# A minibinder against a Rhodobacterales methyltransferase domain-containing protein

Target sequence: MTGFNAFQYADPVAALREARRVTRPGGKVFIMTWGEPGSMEATALVAALKPLLPPPPANAAGPFYLSEQGKLQELAASAGLDPQEVFDVPLQWIYPDLATALRGLGSSGVAVKAAETSEQNALDAAHQAALAAFVQPDGSYRIGASFRVLMANAQA

Starting binder: SLFGISEEELVEAVYKILERNGVKMSKEKLEKDIKKQLKKQDDNSDIIMLTFTFKGKTYTIIVFANN

All structures and binding changes here were predicted by a computational model, not measured.

## The helix and strand around target Phe30

The first variant had glutamine in place of Glu12 and aspartate in place of Asn21 in the binder's first helix, with leucine in place of Ile61 in its second strand. Computed binding stayed about level. Gln12 still touched target Leu91, and positions 21 and 61 still met target Phe30. Asp21 added a salt bridge to target Lys28, but exposed charge pairs compete with water and often contribute little. The starting design remained the parent, the design on which further swaps were made.

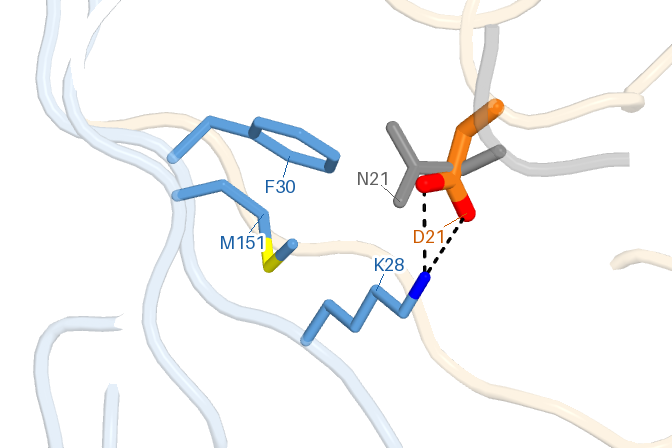
Aspartate in place of Asn21 near target Lys28, Phe30 and Met151, with the old side chain gray, the new one orange and the target blue. The close-ups each come from a single predicted structure, whose polar contacts are dashed; some don't hold up in repeat predictions, and the text doesn't count them.

The next variant combined methionine in place of Ile5 in the amino-terminal loop, leucine in place of helical Ile17, and isoleucine in place of both Val63 and Asn66 toward the carboxyl end. There was little change in computed binding. Met5 kept target Trp93 and Phe147, and Ile63 kept target Met32. Leu17 added Met32 to its target partners Phe30, Phe87 and Val149, while Ile66 reached target Pro63. These greasy surfaces apparently accepted several hydrophobic shapes.

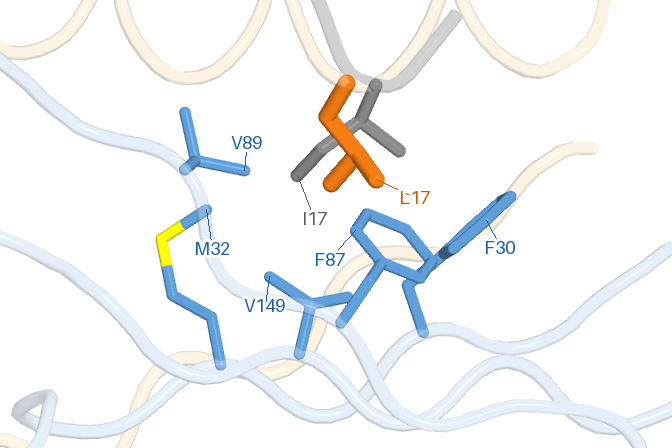
Leucine in place of Ile17, with target Phe30, Met32, Phe87 and Val149.

## The amino-terminal loop and the second strand

Lysine in place of Leu2, leucine in place of Phe3, threonine in place of Arg20 and lysine in place of Phe64 together left computed binding roughly unchanged. Position 3 let go of target Trp34, Val46 and Trp93, and position 20 lost its salt bridge to target Glu85. Lys64 gave up most of the ring's hydrophobic contacts, but kept target Leu66 and gained a backbone hydrogen bond to target Thr33. The contacts do not explain why such losses cost so little.

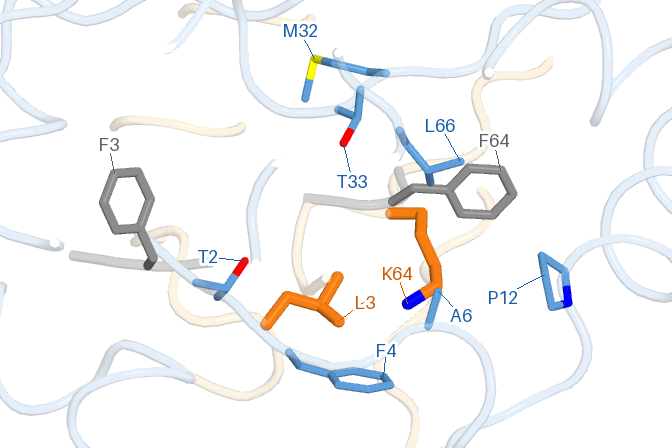
Lysine in place of Phe64 and leucine in place of Phe3, with target Pro12, Met32, Thr33 and Leu66.

Another variant carried tyrosine in place of Phe3 and valine in place of Thr60, Ile61 and Ile62 along the second strand. Computed binding held steady. Tyr3 extended to target Leu105, whereas Val60 lost the hydroxyl's bond to target Thr23 and Val62 lost target Ala15 and Ile31. The strand's backbone hydrogen bonds to target Lys28, Phe30 and Met32 survived. Valine favors strands, and preserving this pairing may have mattered more than side-chain size.

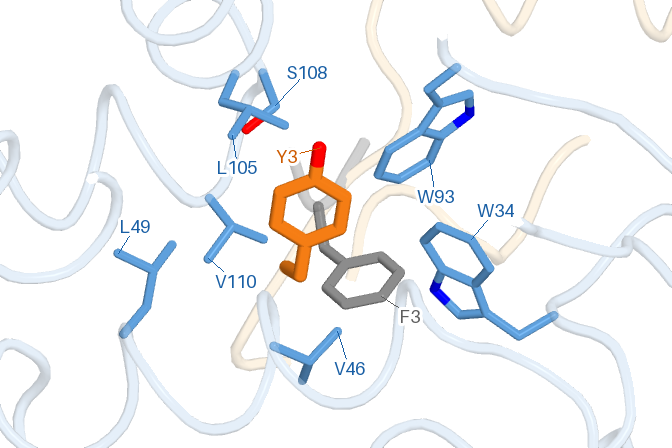
Tyrosine in place of Phe3, with the old binder overlaid on the new pose near target Trp34, Val46, Trp93 and Leu105.

With arginine in place of Phe3, phenylalanine in place of Tyr59, tryptophan in place of Phe64 and glutamine in place of terminal Asn67, computed binding was much the same. The binder shifted. Arg3 only grazed target Trp34, Gln67 left target Gly109, and Phe59 kept target Lys28 and Phe30. Trp64 held target Pro12, Leu66 and Leu75 and gained the backbone bond to Thr33, but lost Leu16 and Ile31. The bigger ring showed no evident advantage.

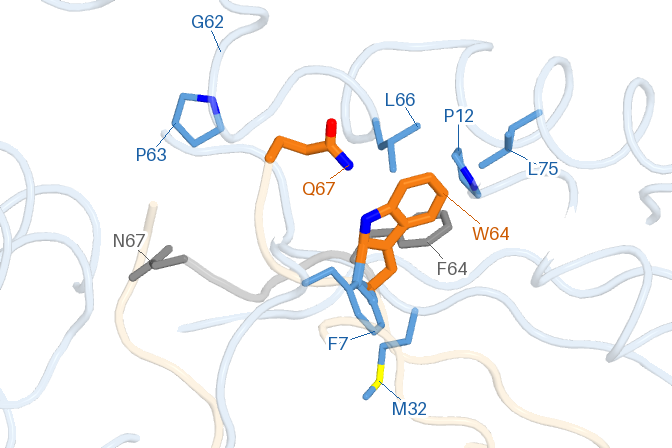
Tryptophan in place of Phe64 and glutamine in place of Asn67, with target Pro12, Pro63, Leu66 and Leu75.

Glycine in place of helical Ala13, valine in place of Thr60 and threonine in place of Ile61 also came out level with the parent in computed binding. Lacking a methyl group, Gly13 had only faint contact with target Met32 and Phe147. The binder moved, however, bringing its Ile17 to Met32 and its Glu9 to Phe147, which may have compensated. Val60 kept the backbone pairing, and Thr61, branched like isoleucine, still met target Phe30.

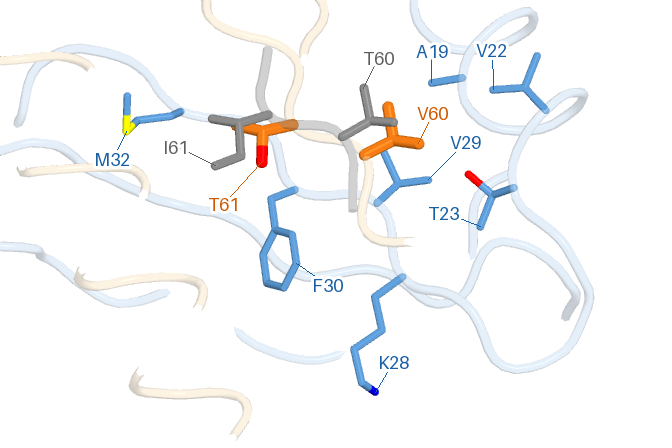
Valine in place of Thr60 and threonine in place of Ile61, with target Ala19, Thr23, Lys28 and Phe30.

The following variant put glycine in place of Ser1, tyrosine in place of Phe3, valine in place of Ile17 and histidine in place of Tyr59. Computed binding hardly moved. Gly1 lost the hydrogen bond to target Gly109, and Tyr3 left the target's tryptophans for Ser108 and Val110. Val17 retained its hydrophobic partners. His59 bonded to the backbone of target Lys28 while binder Thr58 stopped doing so, perhaps an even trade.

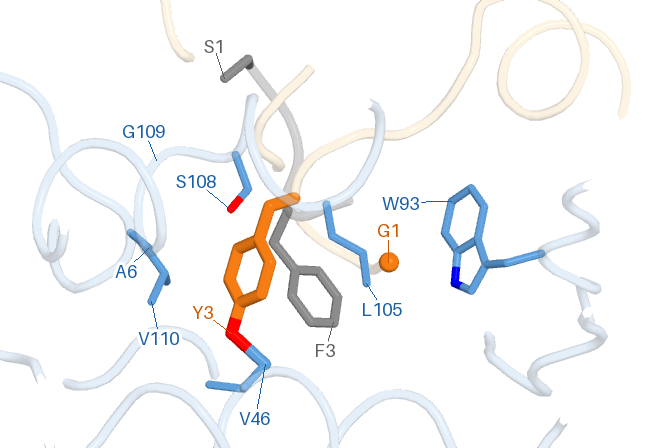
Tyrosine in place of Phe3 and glycine in place of Ser1, with target Val46, Trp93, Ser108, Gly109 and Val110.

Valine in place of Thr60, alanine in place of Val63, isoleucine in place of Phe64 and proline in place of Asn66 came next. Computed binding went up, and this variant became the parent. Where Asn66 had scarcely reached the target, Pro66 rested against its Pro63, Tyr65 and Leu66. Ile64 covered less than the ring had, but bonded through its backbone to target Thr33. Val60 traded its hydrogen bond to target Thr23 for nonpolar contact, and Ala63 still met target Met32.

The binder also shifted, linking Ser1 to target Ser107 and bringing Phe3 against target Thr33 and Phe147. Smaller strand residues and a rigid proline may have let both ends settle, though no swap was isolated. Val60 and the Thr33 bond had each appeared earlier without a gain.

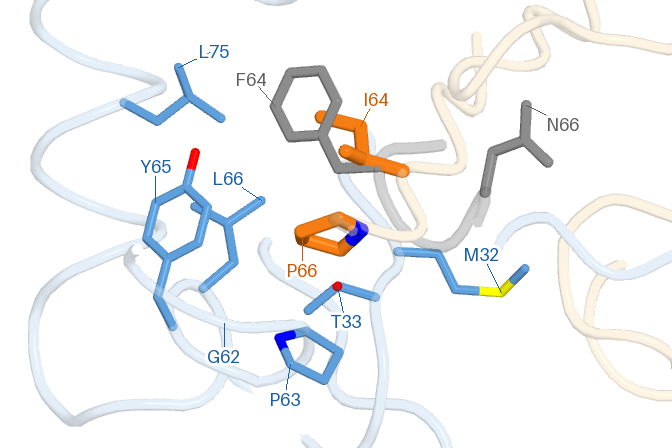
Isoleucine in place of Phe64 and proline in place of Asn66, with target Thr33, Pro63, Tyr65 and Leu66.

On this parent, tryptophan in place of Phe3, methionine in place of Ile17 and leucine in place of Pro66 made no clear difference to computed binding. Trp3 added target Met32 and Trp93, Met17 also reached Met32, and Leu66 matched the proline's contacts. Proline's rigidity thus seemed dispensable in this combination, and the extra hydrophobic contact brought no visible reward.

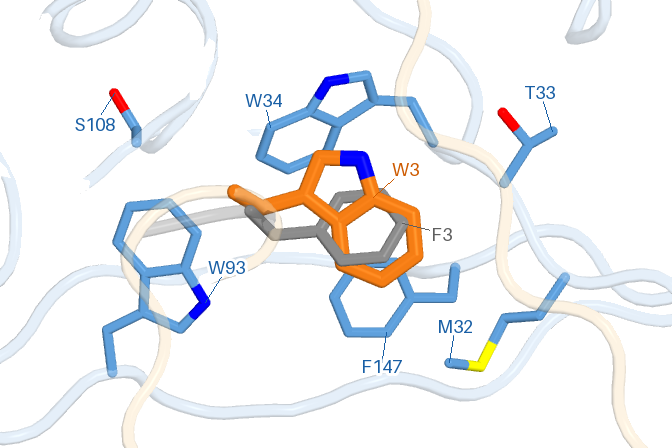
Tryptophan in place of Phe3, with target Met32, Thr33, Trp34, Trp93 and Phe147.

## The first helix and first strand

Valine in place of Ile5, aspartate in place of Glu9 in the first helix and valine in place of Ile61 each shortened a side chain. Computed binding went up, making this the new parent. Val5 kept target Trp93 but released Phe147. Asp9 left Trp93 while retaining a hydrogen bond to the backbone of target Ile94, and Val61 stayed on target Phe30. Meanwhile binder Phe3 reached Trp93, and binder Leu2 formed a backbone bond with target Gly109. The trimming plausibly made room for the amino-terminal loop, although the swaps' shares could not be separated.

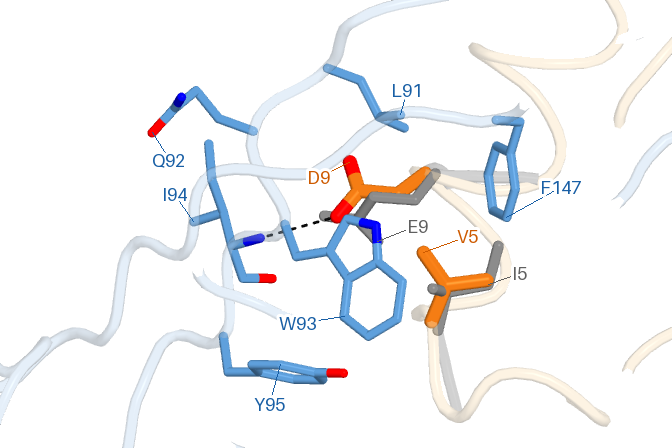
Aspartate in place of Glu9 and valine in place of Ile5, with target Trp93, Ile94, Tyr95 and Phe147.

Lysine in place of Arg20, joined by isoleucine in place of Met49 and glutamate in place of Thr53 in the first strand, left computed binding about where it was. Lys20 preserved the salt bridge to target Glu85. Ile49 exchanged target Glu18 and Ala19 for Phe4, and position 53, previously free, formed a salt bridge with target Arg24. Weaker second-strand contact with target Val22 and Thr23 may have offset any benefit, and the parent was kept.

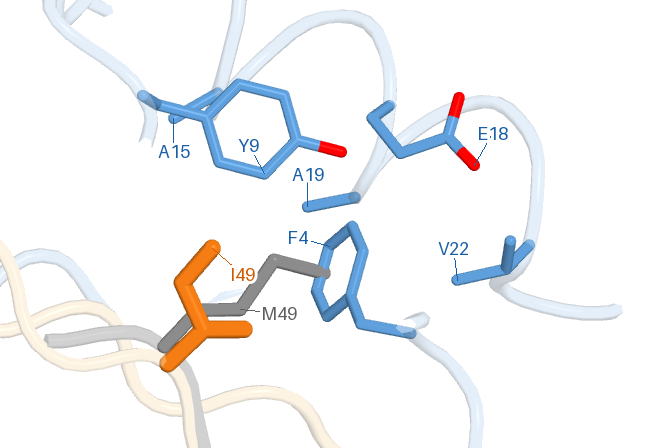
Isoleucine in place of Met49, with target Phe4, Glu18, Ala19 and Val22.

## The carboxyl end near target Trp34

A variant with isoleucine in place of Val5, asparagine in place of Asp46 and leucine in place of Ala65, just past the second strand, sent computed binding down. Position 46 stayed clear of the target, and position 5 moved from target Trp93 to Phe147. Ala65 had only brushed target Trp34, whereas Leu65 pressed against Thr33, Trp34 and Phe147, a surface used by binder Phe3. Phe3 lost Thr33, and the loop's bonds to target Ser107 and Gly109 disappeared, suggesting competition for space.

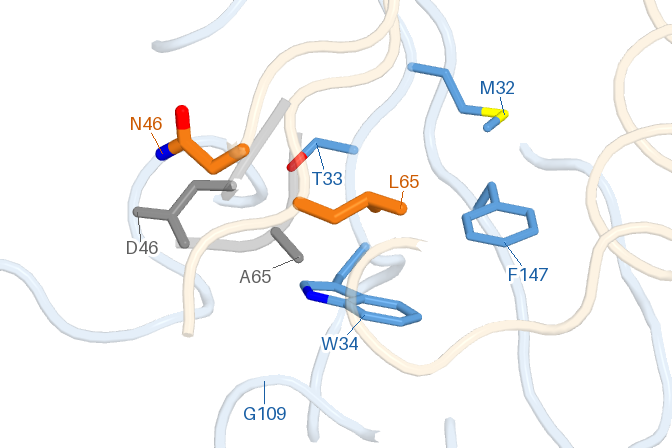
Leucine in place of Ala65 and asparagine in place of Asp46, with target Thr33, Trp34, Gly109 and Phe147.

Computed binding also went down with glycine in place of Asp9, lysine in place of Arg20 and methionine in place of Ala65. Lys20 again kept its salt bridge, but Gly9 had no side chain to bond with target Ile94. Met65 occupied the same surface as leucine had, and the same amino-terminal contacts were lost. Crowding was again plausible, though glycine could also have loosened the helix.

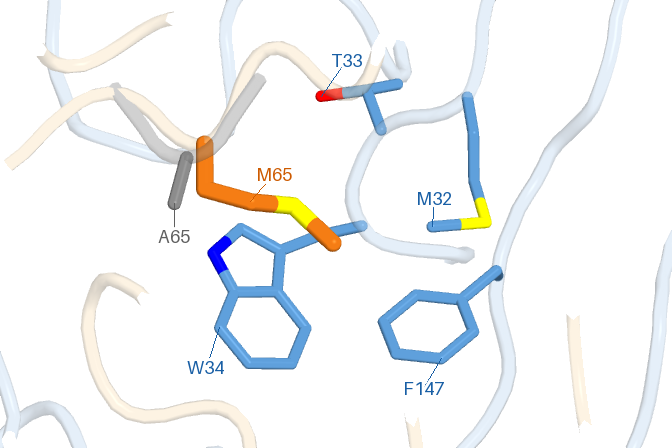
Methionine in place of Ala65, with target Met32, Thr33, Trp34 and Phe147.

Another variant had asparagine in place of Ser1, tryptophan in place of helical Lys16, glutamine in place of Ile64 and isoleucine in place of Ala65. Its computed binding went down. Asn1 lost the bonds to target Ser107 and Ser108, and Trp16 exchanged a hydrogen bond to target Pro90 for nonpolar contacts. Gln64 kept isoleucine's partners. Ile65 met target Trp34 and Phe147 while binder Phe3 left Thr33 and Phe147, consistent with bulk at position 65 displacing the loop.

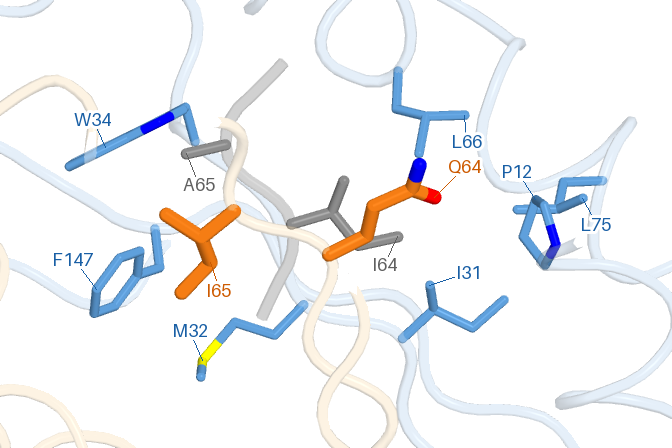
Glutamine in place of Ile64 and isoleucine in place of Ala65, with target Met32, Trp34, Leu66 and Phe147.

Down went computed binding, too, for alanine in place of both Gly4 and Val60 with proline in place of Ala65. Ala4 lost the backbone bond to target Tyr95, possibly because the loop needed glycine's flexibility, and binder Ser1 and Asp9 came away from target Ser107 and Ile94. Ala60 no longer reached target Thr23. Pro65 only skimmed target Thr33, so crowding like that of the larger residues was not evident.

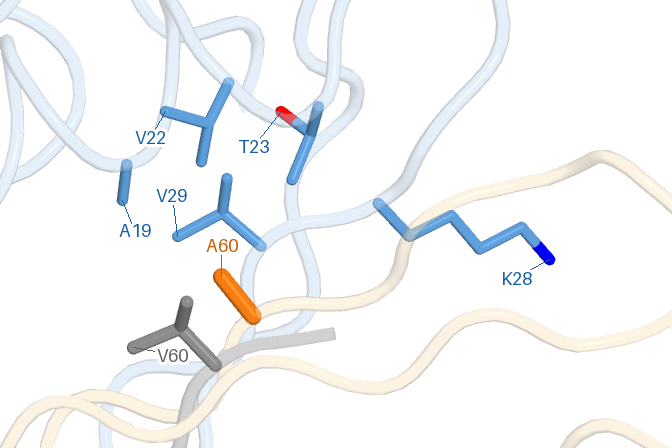
Alanine in place of Val60, with target Ala19, Val22, Thr23 and Lys28.

## The surfaces flanking target Met32

Tyrosine in place of Asp9, methionine in place of Ile17 and lysine in place of Ala63 were tried together, and computed binding went down. Tyr9 kept the bond to target Ile94 and added Trp93, while Met17 reached target Met32, as it had before without apparent harm. Lys63 brought a long, charged side chain against hydrophobic target Met32 and Phe147. The amino-terminal bonds to target Ser107 and Gly109 broke, so bulk at position 9 or 63 may have dislodged the loop.

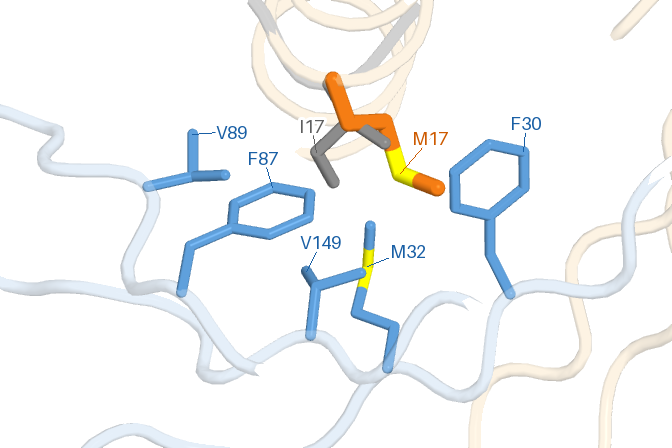
Methionine in place of Ile17, with target Phe30, Met32, Phe87 and Val149.

With lysine in place of Ala13, methionine in place of first-strand Ile47, proline in place of Ile62 and leucine in place of Pro66, computed binding went down sharply. Pro62 lost the backbone bonds to target Phe30 and Met32. Proline has no amide hydrogen to donate and distorts strands, making it the likeliest cause, though Lys13 also put charge against target Met32, Leu91 and Phe147. The binder shifted, Met47 moved from target Pro12 to Ala15, Leu66 lost steady contact, and the amino-terminal bonds to target Ser107 and Gly109 broke.

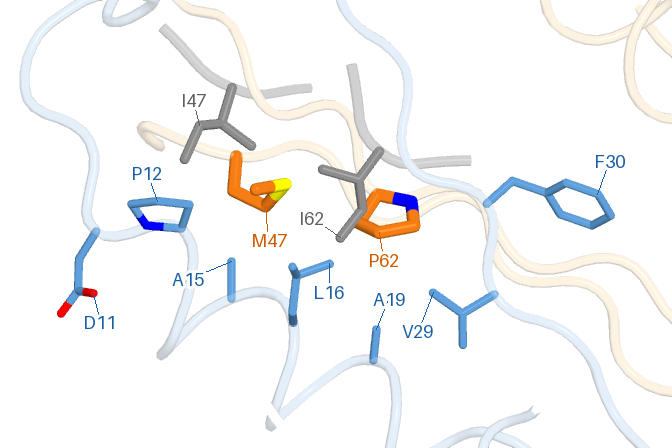
Proline in place of Ile62 and methionine in place of Ile47, with target Ala15, Leu16, Ala19, Val29 and Phe30.

## The interface as a whole

The best design carried Val5, Asp9, Val60, Val61, Ala63, Ile64 and Pro66. Its computed binding exceeded that of the start, and its interface was predicted with confidence.

Final binder: SLFGVSEEDLVEAVYKILERNGVKMSKEKLEKDIKKQLKKQDDNSDIIMLTFTFKGKTYVVIAIAPN

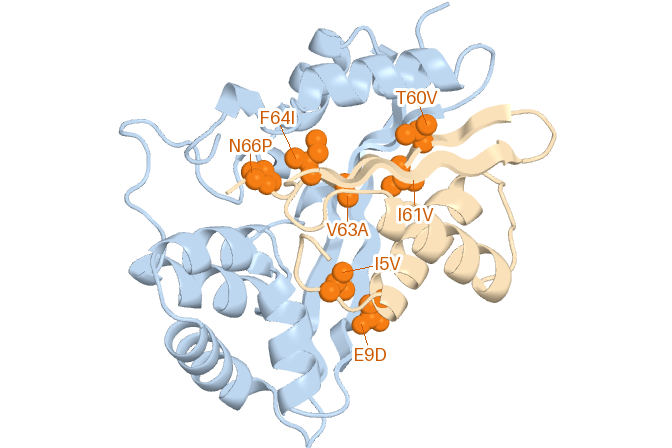
The final complex, with the target pale blue, the binder pale orange and side chains changed from the start as orange spheres.

The predictions favored a binder strand whose positions 58, 60, 62 and 64 paired with the target backbone from Lys28 to Thr33. Valine or isoleucine suited positions 60 to 62, isoleucine suited 64, and proline or leucine at 66 could cover target Pro63 and Leu66. On the helix, position 17 accepted various hydrophobic residues against target Phe30, Phe87 and Val149, while added salt bridges elsewhere brought no clear gain.

They also favored an amino-terminal loop bonded to target Ser107 through Gly109 and to Tyr95, with Ser1, an aromatic residue at 3 and Gly4, supported by short side chains at 5 and 9. Alanine at 13, 63 and 65 appeared to leave the room this arrangement needed. Although swaps were always tested in groups, the predictions argued against bulk at 65, lysine at 13 or 63 and, most strongly, proline within the pairing strand.